# Designing a nanobody against a Hydrogenobaculum methyltransferase

The target was protein-glutamate O-methyltransferase from an unclassified Hydrogenobaculum, possibly just one domain of it.

Target sequence: MIGIGSGFPILSKSDKPTSQRSIQTQQEINQLKSIDQDVRAHEMAHKIAGGDLTGPVNYKYVVGPNGKKYAVGGDVSIDVSSGPTPQATIKKMERVIKAALAPVDPSAQDRAVAAQAQQQLNQAQMELSQEGSNVSIYA

Starting nanobody, numbered sequentially along the chain: QVQLQESGGGLVQAGGSLRLSCKASGIIISSYMMTWYRQAPGKERELVALILPNGFTVTVDSVKGRFTISRDNVQNTVYLEMNNLKPEDTAVYYCNADLLYSPTEYWGQGTQVTVSS

Structure prediction before any mutation:
Amino acid sequence: MIGIGSGFPILSKSDKPTSQRSIQTQQEINQLKSIDQDVRAHEMAHKIAGGDLTGPVNYKYVVGPNGKKYAVGGDVSIDVSSGPTPQATIKKMERVIKAALAPVDPSAQDRAVAAQAQQQLNQAQMELSQEGSNVSIYA
Amino acid sequence: QVQLQESGGGLVQAGGSLRLSCKASGIIISSYMMTWYRQAPGKERELVALILPNGFTVTVDSVKGRFTISRDNVQNTVYLEMNNLKPEDTAVYYCNADLLYSPTEYWGQGTQVTVSS
């Protein structure tokens, strides 16, 4: 509407600014659709790869100029807790790393989760190696 | 410690202009979706304009053509340029920083804009 978006006392402004605003609005909608598709694919990659290690997807929305909601961000929690044994922790952390890095363009937070999981995996491998040495002693 | 500090509000006559600033510390705003919201008395907080990390902006229809969001990554500050102000723009304006792929979110304390008829 020209009266709101084109300013006032000069309500005789040409239709050209209104037409340019409509094109700008269409461009915003198209960009929001593209972002929404990428965001949903990103979070779904975590869900598919992580399975039961993932919580629900939490999307962050904005309302576009057409009144529709578009996802512009989101998160999926990934269970990074250790397992009950070093062997279980190793297996779980391998799954966590794969899930965290599943999207085509992992976020900085995704990479941090993967790095944390790698450290836990390394620690569990050391614990398993020490258990093997202790078992030899008992023999 | 993260802080968002809004400034530039005040009393202005209808048809006038204001520029709001949101200076951030403790975060790098280019990594966040930065959003201006407003809340008029007795109404729910509503989105006004946002800028994504990649620089893409969205402005709601009610202020499109009158308000412009921008940011200065060197000064770590987000702006809302408000032109041709109307009494219905009267509200407390809030700055929000949202780290899109995380639950992390920060709010400023708000700055009052009052547009007299």

All structures and binding outcomes here were predicted by computation, and none has been measured.

## CDR3 and its surroundings

The first variant changed the binder's threonine 57 to asparagine in CDR2, and leucine 100 to tyrosine and serine 102 to glycine in CDR3. Following these changes, the complex was predicted to be less stable. Leu100 had rested against the target's Val72 and Gly73, Ser102 had hydrogen-bonded to its Lys60 and Gln109, and Thr57 had only grazed its Glu28. The variant could not be placed reliably, and no single change could be blamed. The starting design remained the parent sequence.

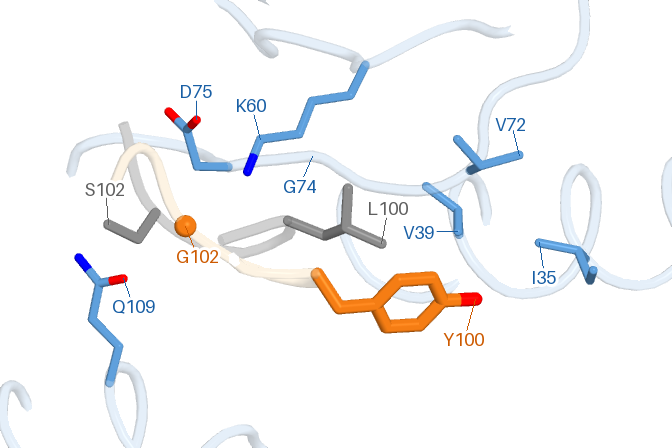
Leucine 100 to tyrosine and serine 102 to glycine near the target's Lys60, Val72 and Gln109, with old side chains gray, new ones orange and target residues blue. The close-ups each come from a single predicted structure, whose polar contacts are dashed; the text goes by what most predictions agree on, which may be fewer bonds.

Swapping serine 102 to glutamate alone gave a weaker predicted binder, and the change was dropped. Again, no dependable binding position emerged. Glutamate is longer than serine and negatively charged, so it may have fitted poorly beside the target's Gln109 and acidic Asp75.

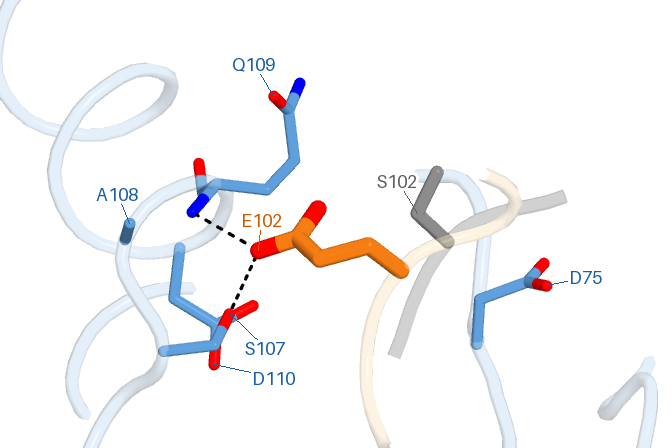
Serine 102 to glutamate near the target's Asp75, Gln109 and Asp110.

For predicted binding, changing tyrosine 101 to tryptophan was inconsequential, and the parent sequence stood. Tyrosine had touched the target's His42, Glu43 and Ser107. Tryptophan traded Glu43 for Val39 as the binder shifted, and the binder's Ser102 lost its hydrogen bond to the target's Gln109. The site appeared to accept either large aromatic ring.

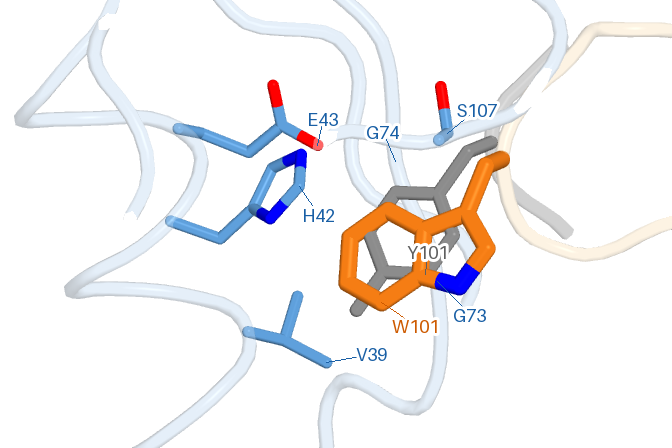
Tyrosine 101 to tryptophan among the target's Val39, His42, Glu43 and Ser107.

## CDR2 and the target's helix

After threonine 59 was changed to aspartate in CDR2, the modelled complex was about as stable as before, so threonine stayed. It had made only glancing contact with the target's Glu28. Aspartate put a like charge near that glutamate, but any repulsion seemed to matter little, perhaps because the position was peripheral.

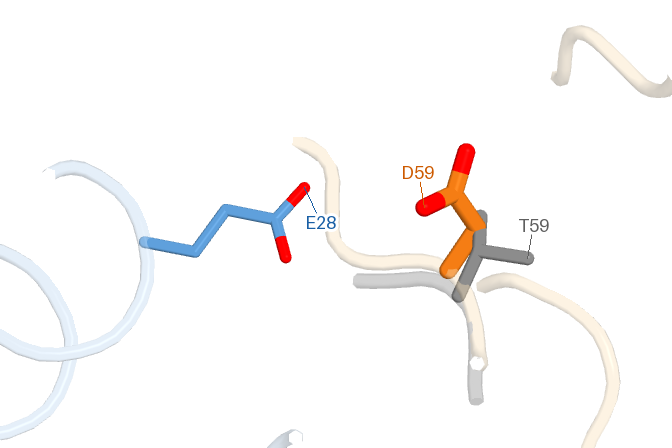
Threonine 59 to aspartate beside the target's Glu28.

With phenylalanine 56 swapped to leucine, the nanobody ended up a far stronger predicted binder. Phenylalanine had lain against Glu28 and Gln31 on the target's helix, and leucine kept both while also reaching the hydrophobic Leu32. The binder shifted, bringing its Leu52 onto the target's Val72. In exchange, its Met33 eased off Val72, its Val58 left Leu32, and its framework Lys64 lost a salt bridge to Glu28.

The branched side chain may have let CDR2 settle more comfortably, although the gain could have come from the whole rearrangement. This variant became the parent sequence.

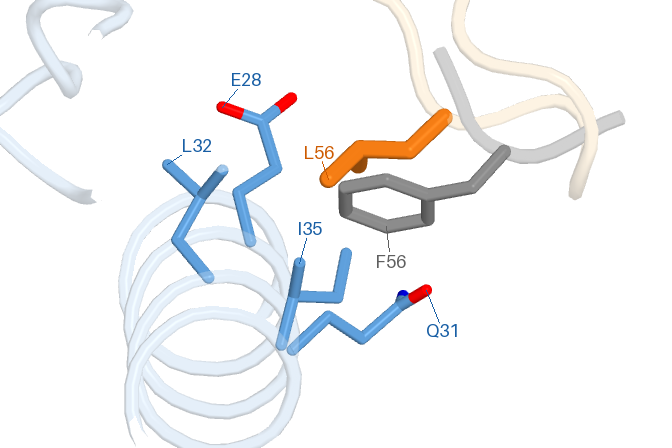
Phenylalanine 56 to leucine against the target's Glu28, Gln31, Leu32 and Ile35.

## CDR3, CDR1 and the target's strands

Changing tyrosine 101 to histidine was very harmful to predicted binding, and tyrosine was retained. Histidine kept the contacts that tyrosine now made with the target's Val39, His42 and Ser107, and added hydrogen bonds to Glu43 and the Gly74 backbone. The binder's Lys64 regained its salt bridge, while its Ser102 lost the bond to the target's Gln109.

These contacts did not explain so large a drop. Since tryptophan had been tolerated, the site may have needed a bigger, less polar ring than histidine.

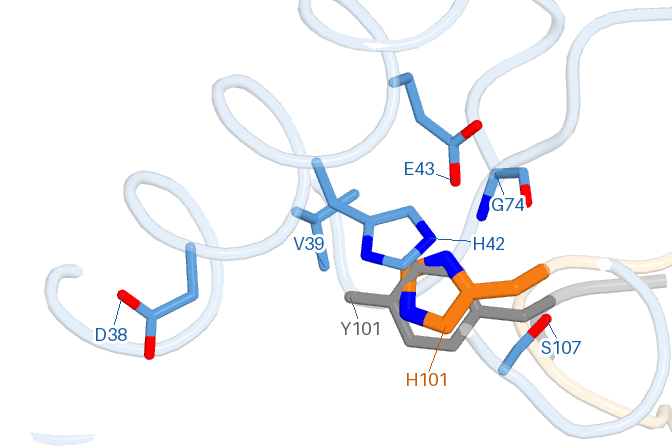
Tyrosine 101 to histidine near the target's Val39, His42, Glu43 and Gly74.

Following a change of serine 102 to glycine on its own, the complex was computed to be about equally stable, and the parent sequence was kept. Glycine preserved the backbone hydrogen bond to the target's Lys60, gave up serine's contact with Gln109, and formed a backbone-to-backbone bond with Gly74. Loss and gain apparently cancelled.

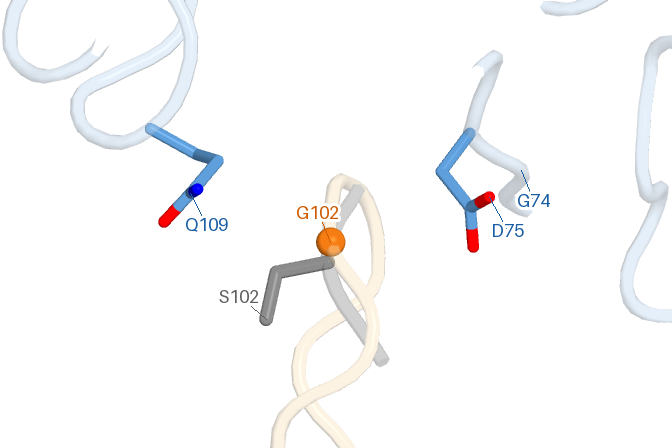
Serine 102 to glycine near the target's Gly74, Asp75 and Gln109.

Swapping methionine 33 to isoleucine in CDR1 left a weaker predicted binder, so the variant was set aside. Methionine had only brushed the target's Val62 and Val72, whereas isoleucine pressed against Lys60 and Val72. However, the binder's Leu100 lost both its Val72 contact and its backbone bond to the target's Gly74, which bonded to the binder's Tyr101 and Ser102 instead. Disturbing CDR3 may have cost more than was gained, even with the binder's Lys64 salt bridge restored.

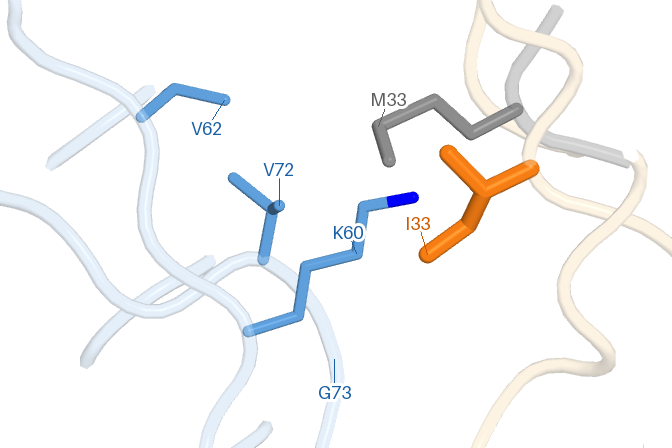
Methionine 33 to isoleucine beside the target's Lys60, Val62 and Val72.

The next variant combined methionine 33 to isoleucine, threonine 57 to serine and leucine 100 to glutamine. For predicted binding, the combination was beneficial, and all three changes entered the parent sequence. Ile33 sat against the target's Val72, while Ser57, like threonine, hardly reached its Glu28. Gln100 replaced leucine's nonpolar contact with a hydrogen bond to the Val72 backbone and kept the backbone bond to Gly74.

One reading is that isoleucine and glutamine shared Val72 better than isoleucine and leucine had, but neither Gln100 nor Ser57 was tested alone.

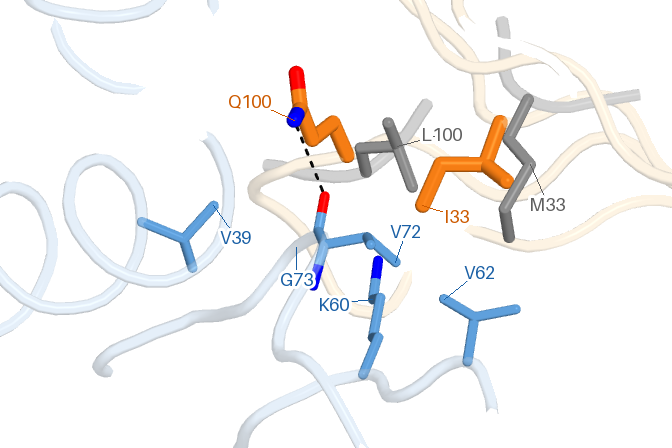
Leucine 100 to glutamine and methionine 33 to isoleucine around the target's Val72 and Gly73.

When serine 102 to glycine was tried in this new background, the modelled complex became more stable, and glycine was carried forward. Here serine had already lost its hold on the target's Gln109 and offered only the backbone bond to Lys60. Glycine kept that and added the backbone bond to Gly74. The same change had been neutral earlier, plausibly because serine then had more to lose.

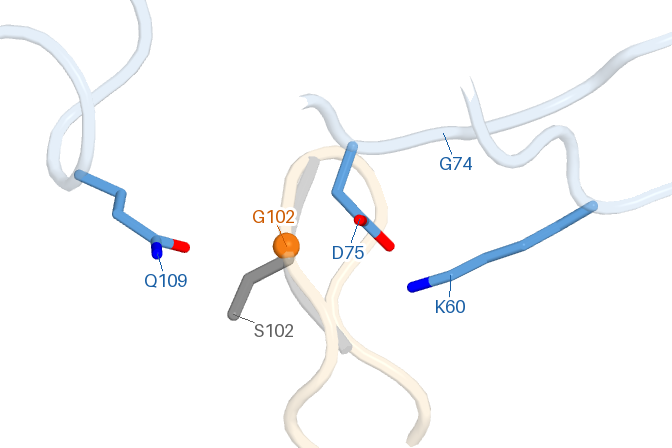
Serine 102 to glycine among the target's Lys60, Gly74, Asp75 and Gln109.

## The helix face around Ile35

With leucine 56 swapped to phenylalanine, aspartate 98 to serine and leucine 99 to methionine, the nanobody was expected to bind much like the parent sequence, which stayed in place. Phe56 added the target's Glu28 to leucine's contacts with Gln31, Leu32 and Ile35. In CDR3, Ser98 gave up aspartate's salt bridge to the target's Lys60, while Met99 kept the backbone bond to that lysine and reached Gln109.

The binder's Leu52 also met the target's Ile35, and its Val58 left Val62. Gains may have masked losses, so this did not show that the salt bridge was dispensable.

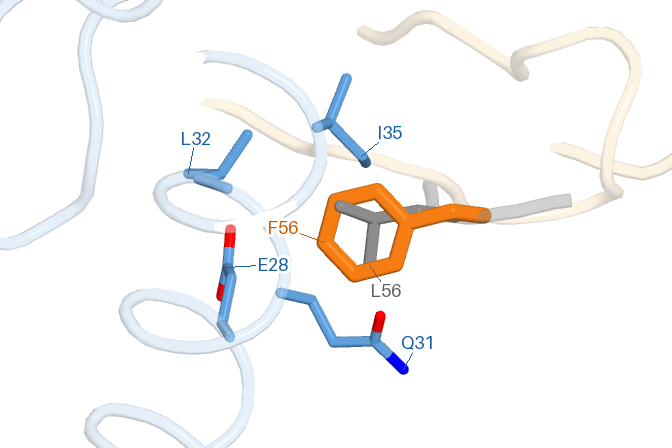
Leucine 56 to phenylalanine along the target's Glu28, Gln31, Leu32 and Ile35.

For predicted binding, changing leucine 56 to glutamate was harmful, and leucine remained. Glutamate still touched the target's Gln31 and Ile35 but lost Leu32. The binder's Val58 also came off the target's Val62, though its Leu52 reached Ile35 and its Tyr101 reached Glu43. A carboxylate probably suited this partly hydrophobic face poorly, especially with the target's Glu28 nearby.

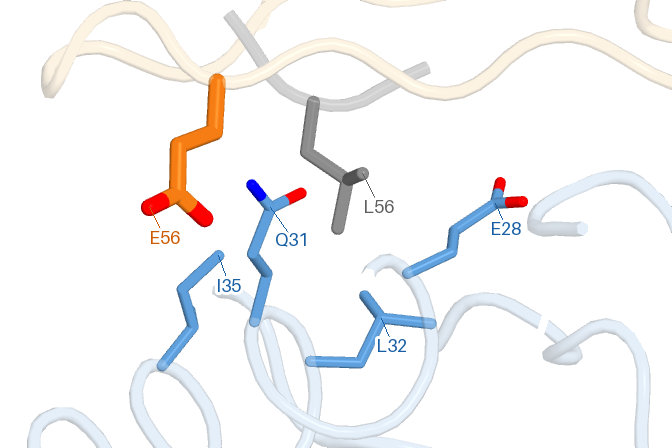
Leucine 56 to glutamate by the target's Glu28, Gln31, Leu32 and Ile35.

Following a change of asparagine 54 to isoleucine in CDR2, the predicted stability of the complex was essentially unchanged, and the change was not kept. Both side chains merely skimmed the target's Ile35, so the extra hydrophobic surface presumably had little to bury itself against.

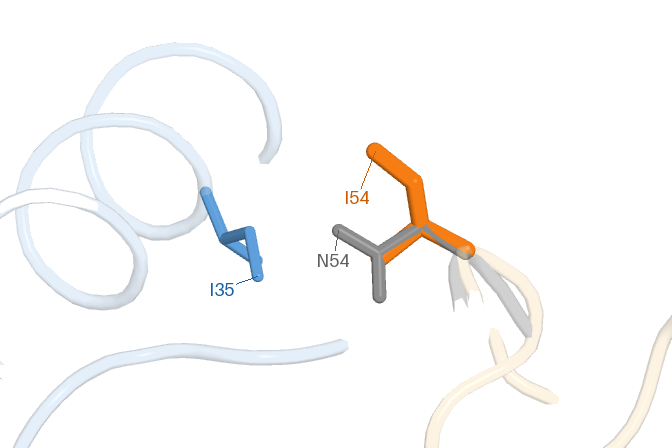
Asparagine 54 to isoleucine near the target's Ile35.

## Around the target's Val72 and Asp75

Swapping isoleucine 33 to methionine, glutamine 100 to leucine and glycine 102 to serine restored three starting residues and produced a far weaker predicted binder. Met33 drew back from the target's Val72, Leu100 exchanged the hydrogen bond to that residue's backbone for nonpolar contact, and Ser102 touched Gln109 but lost the bond to Gly74.

Elsewhere, the binder's Leu99 lost its bond to the target's Lys60 and its Val58 left Val62, while its Leu56 picked up Glu28. The result supported the parent sequence's three residues as a set, and they were retained.

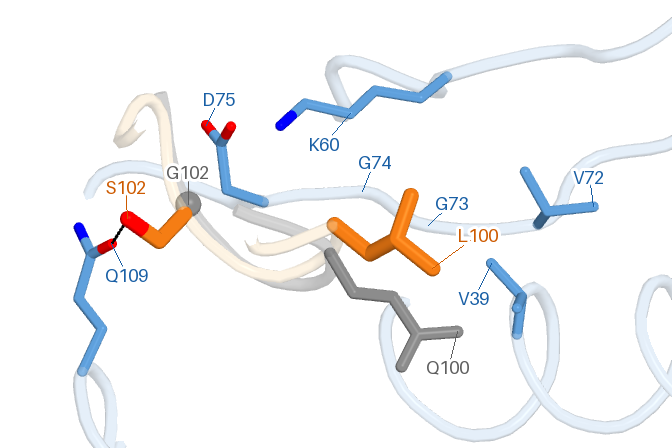
Glutamine 100 to leucine and glycine 102 to serine near the target's Lys60, Val72, Gly74 and Gln109.

Changing proline 103 to leucine in CDR3 was severely harmful to predicted binding, and proline stayed. It had rested against the target's Asp75, whereas the leucine variant gave no trustworthy arrangement to inspect. Proline restricts the backbone, so it may have held the loop in the shape needed for the neighboring hydrogen bonds.

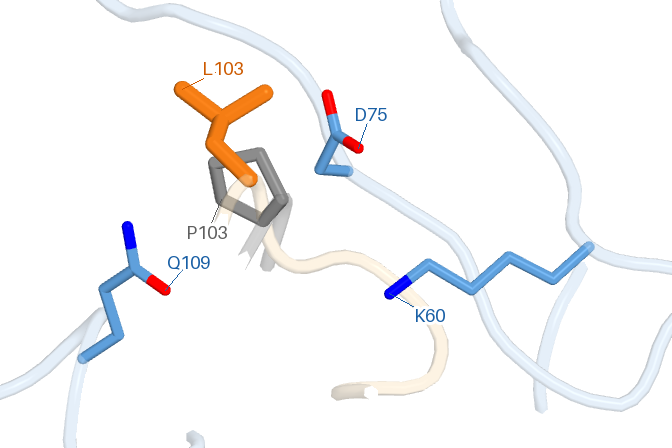
Proline 103 to leucine near the target's Lys60, Asp75 and Gln109, with the variant overlaid on the parent sequence's pose.

After isoleucine 33 was changed to valine, the computed complex was less stable, so isoleucine was kept. Valine, one carbon smaller, only just reached the target's Val72, and the binder's Val58 lost contact with the target's Val62. In this background, isoleucine's extra reach seemed to matter.

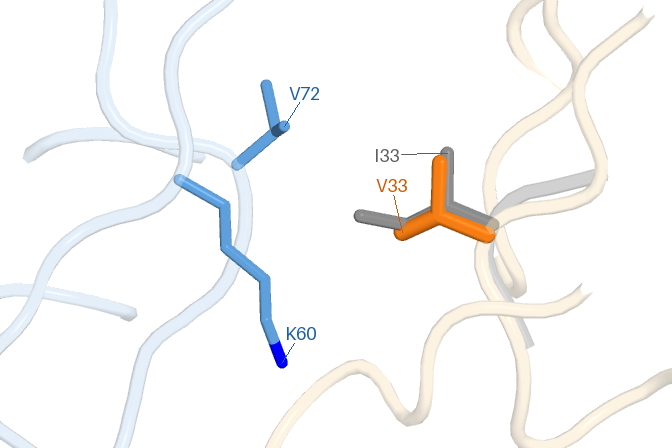
Isoleucine 33 to valine beside the target's Lys60 and Val72.

With leucine 52 swapped to tyrosine in CDR2, the nanobody ended up a much weaker predicted binder, and the change was discarded. Tyrosine kept leucine's contact with the target's Val72 and added Leu32 and Ile35, but the binder's Leu50 and Val58 both came away from the target's Val62. The bulky ring may have wedged CDR2 off that strand.

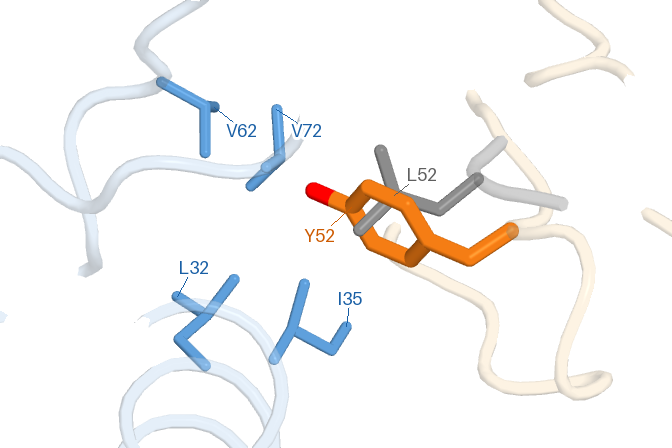
Leucine 52 to tyrosine among the target's Leu32, Ile35, Val62 and Val72.

## What this target wants from a binder

The best design carried Ile33, Leu56, Ser57, Gln100 and Gly102 in place of the starting residues. It was predicted to bind far better than the starting nanobody, with a confidently modelled interface.

Final sequence: QVQLQESGGGLVQAGGSLRLSCKASGIIISSYIMTWYRQAPGKERELVALILPNGLSVTVDSVKGRFTISRDNVQNTVYLEMNNLKPEDTAVYYCNADLQYGPTEYWGQGTQVTVSS

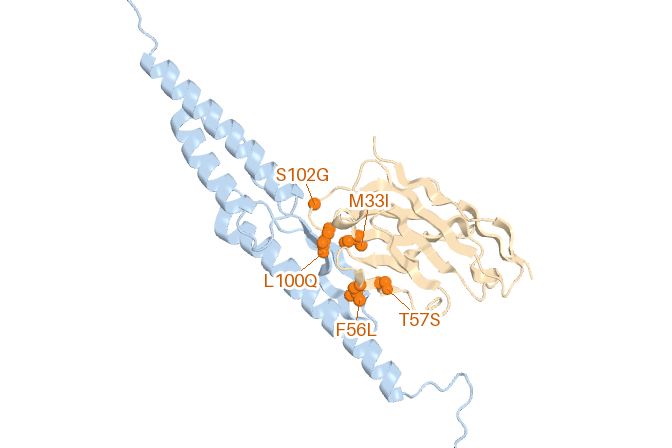
The whole final complex, with the target pale blue, the binder pale orange and the side chains that differ from the start shown as orange spheres.

The predictions favored medium-sized hydrophobic side chains across CDR1 and CDR2. The binder's Leu56 covered the target's Gln31, Leu32 and Ile35, its Ile33 and Leu52 met Val72, and its Leu50 and Val58 met Val62. Isoleucine at position 33 was favored in company with Ser57 and Gln100, but not when introduced alone.

In CDR3, the predictions favored hydrogen bonds along the target's strands: the binder's Leu99 and Gly102 to Lys60, its Gln100 to the Val72 backbone, and both Gln100 and Gly102 to Gly74. They also favored a large aromatic ring at binder position 101, facing the target's Val39, His42 and Ser107, and proline at 103, against its Asp75. The binder's Asp98 formed a salt bridge with the target's Lys60, though its worth was never isolated.

The changes tried at binder positions 54 and 59 made little predicted difference. The predictions argued against glutamate at 56 or 102, histidine at 101, tyrosine at 52, valine at 33 and leucine at 103, and gave no reason to prize a new contact that pulled neighboring residues off the target.